The target was an EfeO-type cupredoxin-like domain-containing protein.

Target sequence: MTAAPATASPTVAVTDTPAPTETSAPVTETATPSPTNGGGQSVTIDLVAENVAFDTGTLTVPSGAEVTVSFDNRDSVPHNLAVYETVSADNPVFVGEIFSGPAQMTYTFTAPGEPGIYFFRCDVHPQQMTGDFIVE

Starting nanobody (VHH), numbered sequentially along the chain, as is the target: QVQLQESGGGLVQPGGSLRLSCAASGSISSFFEVGWYRQAPGKQRELVAAIYDGGLTEYADSVKGRFTISRDNAKNTVYLQMNSLKPEDTAVYYCTAFSRRTRKGYWGQGTQVTVSS

A model of the two together, with the target as the first chain:
């Protein structure tokens, strides 16, 4: 779970594994538009926080995808990425570790299976740093 | 269950100073962030200053060098020292706190600061 938050499993039946490690080499990739299988797709997203703002107001992933977010906090103040079912932030999908920058963090999580518009934000700056987390 | 109460607002001439205080009540075991926002008439609420767990501070560009945030953990109180006040600083000032445990922000009722000659 944590740092390159280990997703290691003792079960070896899974053939497709994200490699979440703390690396200095960011991976730049857009979400894949043609999913092979609803439950088996992986997507990598680059996200930047700078000047107390995300570099995008919209993140789009396939339903049920394994999401890897390469989060670059370019500010000295703390940020995270958190995803919620609605803007009320009562029901979390994923709550990333809060960390100060300049630094990078890799987050991994499974996207919701139900398509729809979800909500993402920085928990530390919930009025300034928000966006739509779209599950297709 | 956390209540925040601001004090110290008022009317002041340009170039003057005010010190805002925010006292927290109830069970406040750890706030990750405490801070101040302000809202001028017809404007959106904006961050003024914040202090984080560990002591790191953040200021809006418009107040850097003039405002100083501090906290007294023993008194559960956060302060905003506002110097060299300008008419543009006129707003209702709100104390805020963020609880990592509940993942929610808390807000005070606001205190009016008016900078006018």

All structures and outcomes described here were computed, not measured, with each effect inferred by comparing predicted interfaces.

## Variant 1: Tyr52Phe

The mutation Tyr52Phe, in CDR2 of the nanobody, underperformed the starting design in silico. It removed a hydroxyl group while preserving the aromatic ring. Neither sequence could be placed on the target with confidence, so the difference could not be traced to any contact. The starting design remained the template, the best design so far and the basis for the next variant.

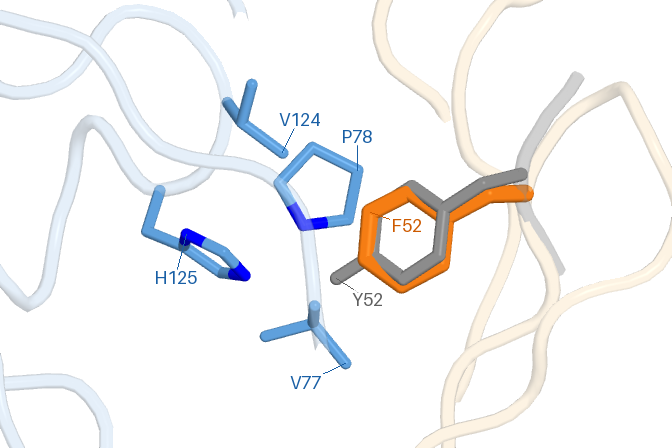
Tyr52Phe near target residues Val77, Pro78, Val124 and His125, with the old side chain in gray, the new one in orange and the target's residues in blue. Dashes in these pictures mark polar contacts in a single prediction; the text follows the consensus of the predictions, so the two can differ.

## Variant 2: Glu33Arg

Glu33Arg, in CDR1, was predicted to bind better than the template. Whereas the glutamate design had no reliable placement, the variant settled into a defined binding mode in which Arg33 formed a hydrogen bond to the backbone of target Val124. Arginine is long and carries several hydrogen-bond donors, so it can reach a backbone carbonyl that a negatively charged glutamate cannot satisfy. That bond plausibly helped to fix the nanobody's orientation. The variant became the template.

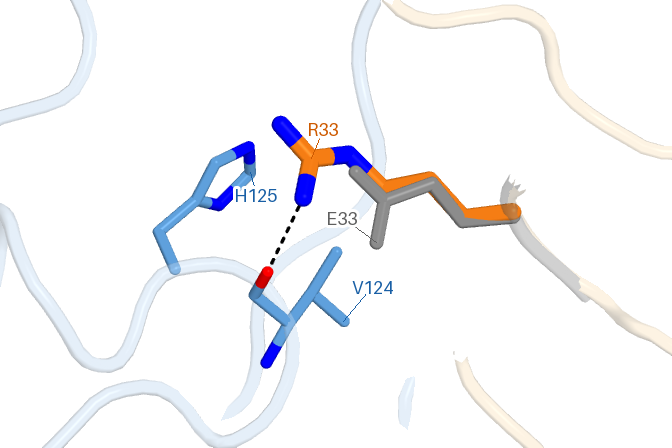
Glu33Arg beside target Val124 and His125, with the previous binder superimposed on the new pose.

## Variant 3: Tyr52Lys

Tyr52Lys was computed to be strongly unfavorable. In the template, the ring of Tyr52 lay against target Val77, Pro78 and Val124, and the residue also formed a hydrogen bond to target His125. With lysine, the binding mode became uncertain. Two valines and a proline present a nonpolar surface well suited to a flat ring, and a flexible, charged side chain probably covered it poorly while being costly to withdraw from water. The mutation was discarded.

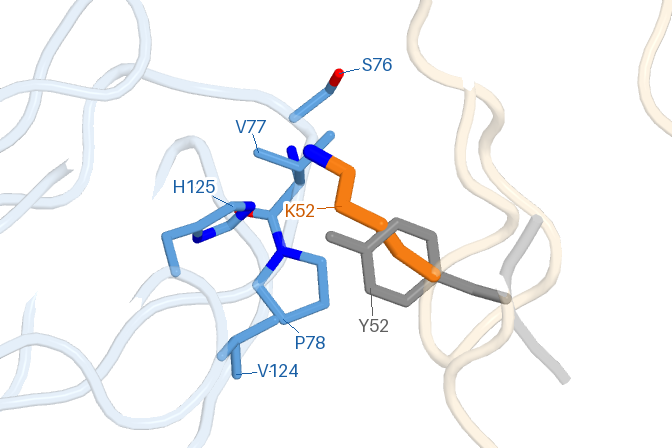
Tyr52Lys superimposed on the template's pose, with target Ser76, Val77, Pro78, Val124 and His125.

## Variant 4: Phe98Trp

In CDR3, Phe98Trp was predicted to be neutral. The nanobody's Phe98 contacted target Ile98 and Asp123. Tryptophan preserved both contacts, extended to target Val124 and added a hydrogen bond to the backbone of Asp123. However, the nanobody moved, and its Arg100 lost contact with target Ile98. The local gains may have been offset by this rearrangement, a common price for enlarging a side chain that already fits. The template kept Phe98.

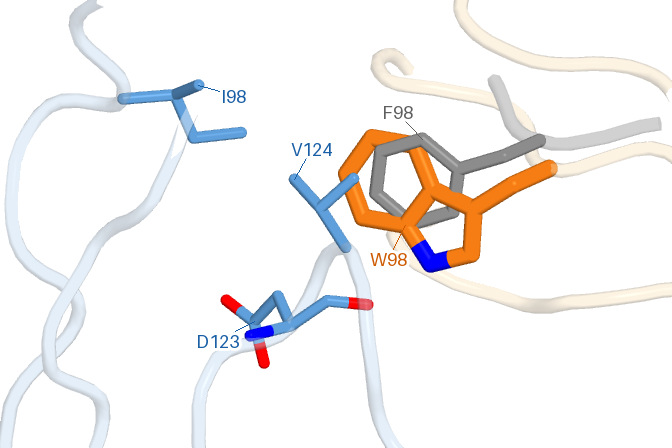
Phe98Trp with target Ile98, Asp123 and Val124.

## Variant 5: Leu56Val

The CDR2 mutation Leu56Val was predicted to bind worse. Leu56 had rested against target Val77, and the valine variant could no longer be positioned reliably. Both side chains are aliphatic, but valine is one carbon shorter and branches closer to the backbone. It may have lacked the reach to maintain this nonpolar contact. Leucine was retained.

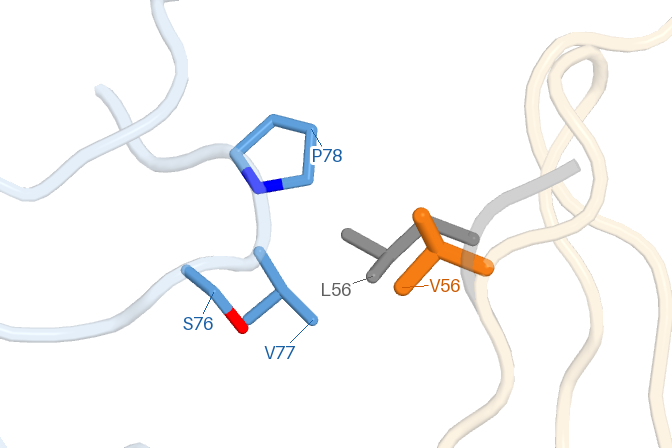
Leu56Val next to target Ser76, Val77 and Pro78.

## Variant 6: Arg103Tyr

Arg103Tyr, in CDR3, underperformed by a wide margin in silico. The template's Arg103 lay against target Val95 and formed a salt bridge with target Asp123, serving a nonpolar and an acidic neighbor at once. The tyrosine variant had no well-defined binding mode. The mutation removed the charge pair, and the phenol ring apparently supplied no adequate substitute in this template. It was not carried forward.

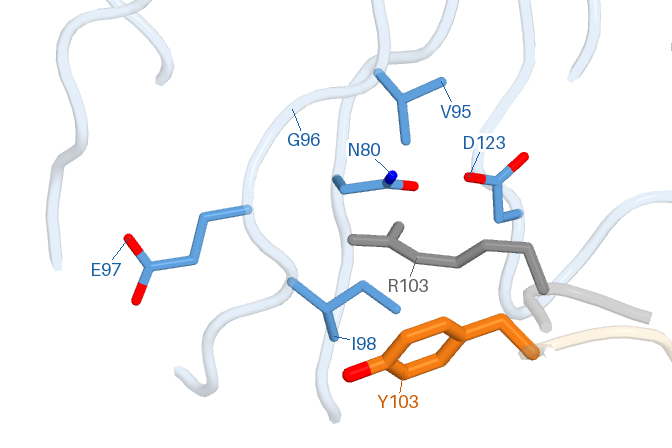
Arg103Tyr superimposed on the template's pose, with target residues including Asn80, Val95, Ile98 and Asp123.

## Variant 7: Tyr52Phe/Gly105Thr

The double mutation Tyr52Phe/Gly105Thr, spanning CDR2 and CDR3, greatly outperformed the template in silico. Phe52 maintained the packing against target Val77, Pro78 and Val124 but gave up the hydrogen bond to His125. Gly105 had made no consistent contact, and Thr105 only grazed target Asp123 and Pro126. The nanobody nevertheless adjusted its position, bringing its framework residue Tyr37 against target Gln128.

The contacts of the mutated residues hardly explained so large a gain. Threonine restricts the backbone more than glycine does and may have steadied CDR3 in a way that let the framework engage. Neither mutation was tested alone on this template, however, so neither could be given the credit. Both were carried into the new template.

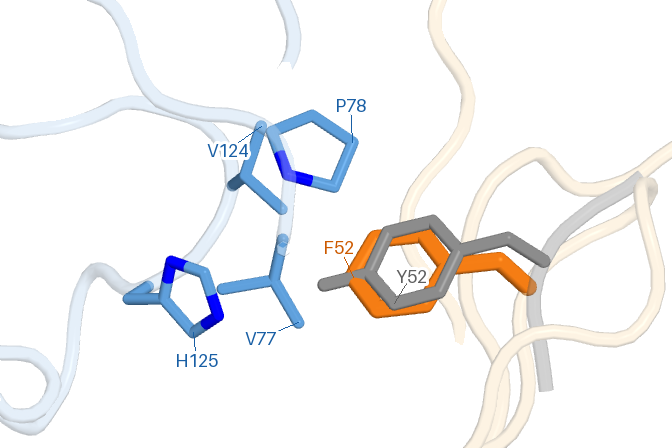
The Tyr52Phe mutation of this variant, with target Val77, Pro78, Val124 and His125.

## Variant 8: Thr105Trp

Thr105Trp was predicted to be strongly deleterious. Where threonine had only brushed the target, tryptophan packed against target Val124 and Pro126 and formed a hydrogen bond to the backbone of Asp123. The accompanying displacement cost the nanobody contacts elsewhere: its Tyr37 left target Gln128, its Trp107 left target Gln127, and its Phe98 left target Val124. The bulky indole seems to have acted as a wedge, gaining local contacts at the expense of the wider interface. Thr105 stayed.

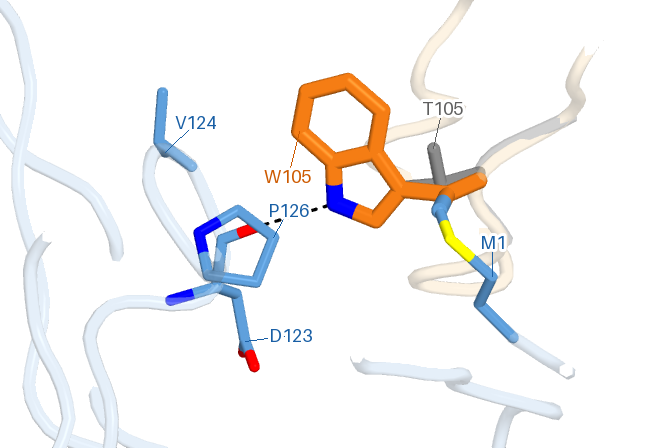
Thr105Trp with target Met1, Asp123, Val124 and Pro126, the previous binder superimposed on the new pose.

## Variant 9: Arg33Ile/Glu58Phe

Arg33Ile/Glu58Phe, in CDR1 and CDR2, was predicted to bind much worse. In the template, Arg33 formed its hydrogen bond to the backbone of target Val124, while Glu58 contacted target Val77 and formed a hydrogen bond to His125. Neither new side chain could make such bonds, and the variant lacked a dependable placement. The loss of directional interactions was a likely cause, although this comparison could not apportion it between the two positions. The template was unchanged.

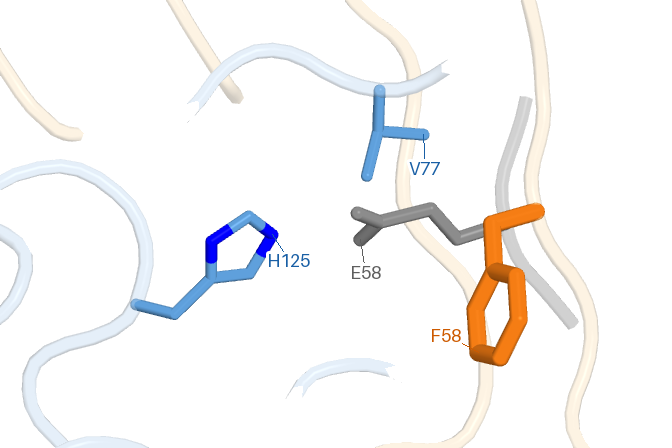
The Glu58Phe mutation of this variant, superimposed on the template's pose, with target Val77 and His125.

## Variant 10: Phe32Leu/Phe52Tyr

The pair Phe32Leu/Phe52Tyr, in CDR1 and CDR2, performed about as well as the template in silico. Phe32 had touched target Pro78, Ile98 and Val124, and the smaller leucine no longer reached Ile98. Tyr52 regained the hydrogen bond to target His125 and still lay against Val77 and Pro78, but lost Val124. As the nanobody resettled, its Arg33 came against target Val124 and His125 and its Leu56 reached target Ser76, while its Glu58 stopped packing against target Val77.

The gains and losses appeared to balance. Either both mutations were mild or their effects canceled, and neither was kept.

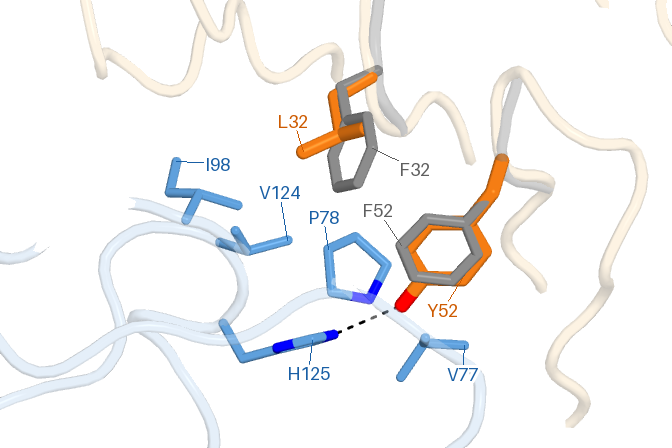
Phe32Leu/Phe52Tyr with target Val77, Pro78, Ile98, Val124 and His125, the previous binder superimposed on the new pose.

## Variant 11: Leu56Asn

Leu56Asn was computed to be unfavorable. It exchanged the nonpolar contact with target Val77 for a hydrogen bond to the backbone of target Ser76. Asparagine resembles leucine in shape, but its amide is already well satisfied by water, so a new hydrogen bond may bring little net benefit. Together with the valine result, this suggested that position 56 needed both nonpolar character and sufficient reach. The template retained leucine.

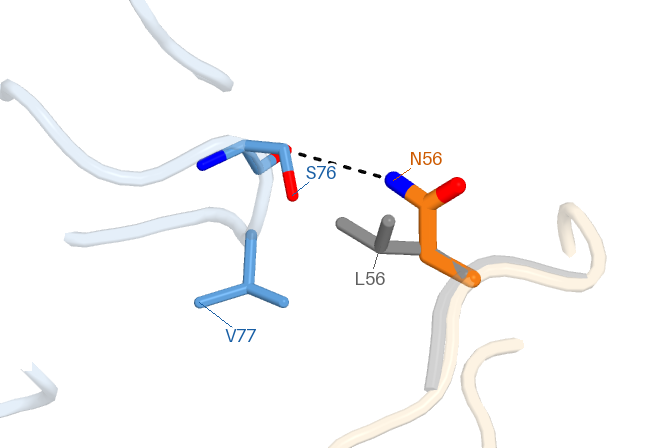
Leu56Asn with target Ser76 and Val77, the previous binder superimposed on the new pose.

## Variant 12: Arg103Trp

Arg103Trp was predicted to be beneficial. In this template, Arg103 still contacted target Val95 and made a backbone hydrogen bond to target Arg121, but no longer formed the salt bridge with Asp123. Tryptophan packed against target Val95, Ile98 and Asp123 and formed a hydrogen bond to Asp123. The nanobody shifted, losing the contact between its Phe98 and target Val124 and the hydrogen bond from its Arg100 to the backbone of target Ile98.

A broad indole with an NH donor suits a site where aliphatic residues adjoin an aspartate, and this probably outweighed the losses. Tyrosine had fared poorly here, perhaps because its ring is smaller and its donor differently placed, or because it was tried on a template with a salt bridge to lose. The tryptophan variant became the template.

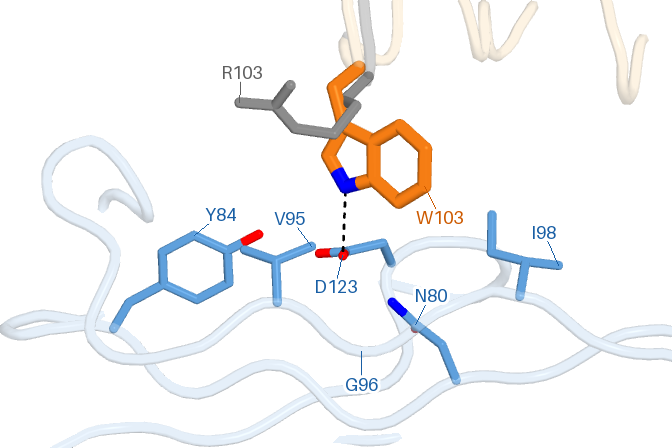
Arg103Trp with target Asn80, Tyr84, Val95, Gly96, Ile98 and Asp123, the previous binder superimposed on the new pose.

## Variant 13: Phe98Gln/Lys104Phe

Within CDR3, Phe98Gln/Lys104Phe was computed to be highly unfavorable. The nanobody's Phe98 had packed against target Ile98 and Asp123, whereas Lys104 had no persistent contact. The variant could not be placed with confidence. Replacing an interface ring with a polar amide offered one explanation, consistent with the earlier tolerance of tryptophan at position 98, but Phe104 could also have disturbed the loop. Both mutations were dropped.

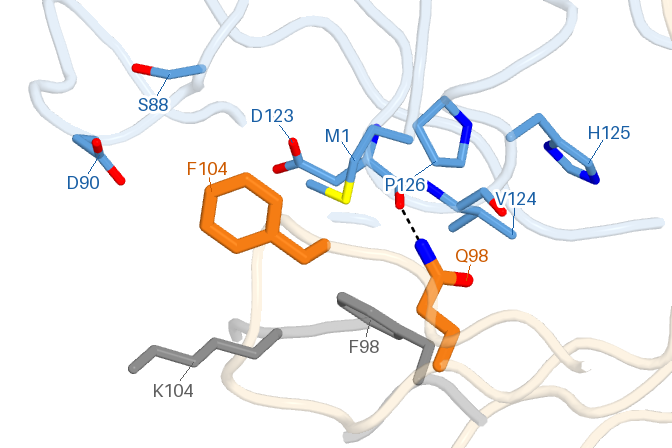
Phe98Gln/Lys104Phe with target residues including Asp123, Val124, His125 and Pro126.

## Variant 14: Arg33Ile

On its own, Arg33Ile markedly underperformed in silico. Isoleucine packed against target Val124, but the hydrogen bond to that residue's backbone disappeared and the nanobody changed position. Nonpolar contact was evidently a poor replacement. Since both glutamate and isoleucine were inferior to arginine, position 33 appeared to need a long hydrogen-bond donor. The result also suggested that Arg33Ile could account for much of the loss in variant 9, leaving the effect of Glu58Phe unresolved. Arg33 was kept.

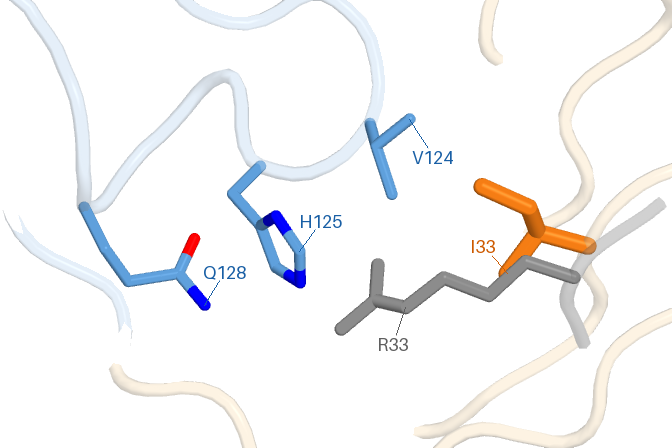
Arg33Ile with target Val124, His125 and Gln128.

## Variant 15: Thr105Leu

Thr105Leu was predicted to bind far worse. Threonine had lightly touched target Asp123 and Pro126, and leucine only skimmed Pro126. The nanobody was displaced, separating its Tyr37 from target Gln128 and its Trp107 from target Gln127. Tryptophan at position 105 had broken the same framework contacts, which suggested that side chains larger than threonine kept the framework from seating. The mutation was rejected.

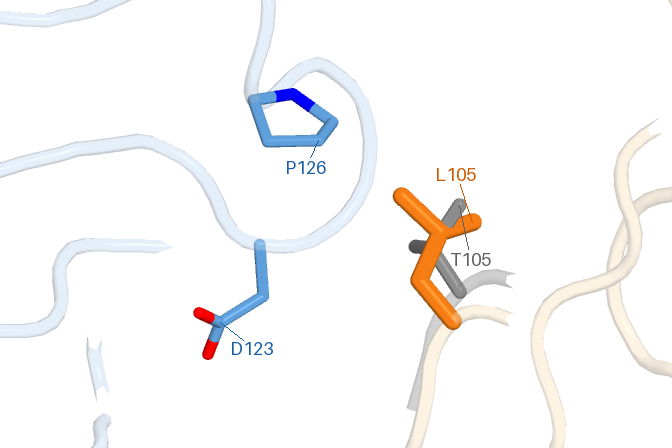
Thr105Leu with target Asp123 and Pro126.

## The resulting design

The best design was variant 12, which carried Glu33Arg/Tyr52Phe/Arg103Trp/Gly105Thr. It was predicted to bind far better than the starting nanobody, although its modeled interface was only moderately confident.

Final sequence: QVQLQESGGGLVQPGGSLRLSCAASGSISSFFRVGWYRQAPGKQRELVAAIFDGGLTEYADSVKGRFTISRDNAKNTVYLQMNSLKPEDTAVYYCTAFSRRTWKTYWGQGTQVTVSS

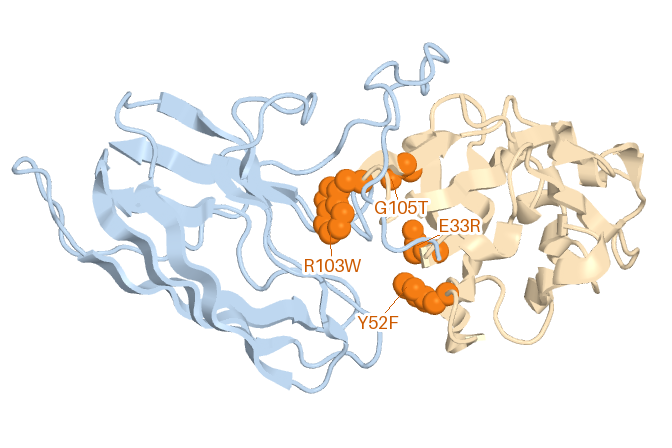
The final complex, with the target in pale blue, the nanobody in pale orange and the side chains that differ from the start as orange spheres.

## What the predictions favored

The predictions favored nonpolar coverage of two neighboring target surfaces, held in register by hydrogen bonds. On the loop surface formed by target Val77, Pro78 and Val124, the nanobody did best with a ring at position 52 and leucine at 56, with Phe32 spanning target Pro78 and Ile98. On the surface formed by the strand residues Val95 and Ile98 and the adjacent Asp123, the preference was for nanobody Trp103 and an aromatic residue at 98, with Arg100 also touching target Ile98.

The clearest polar requirement was the nanobody's Arg33, bonded to the backbone of target Val124. Its Glu58 bonded to target His125, though that role was never tested alone. The framework residues Tyr37, Leu47 and Trp107 completed the interface at target Gln127 and Gln128, and a compact threonine at nanobody position 105 appeared to leave room for them.

The predictions disfavored bulk at nanobody position 105, lysine at 52, a shorter or polar residue at 56, tyrosine at 103 and any tested alternative to Arg33. An added contact was not enough in itself, and was best judged against what the rest of the interface gave up to accommodate it.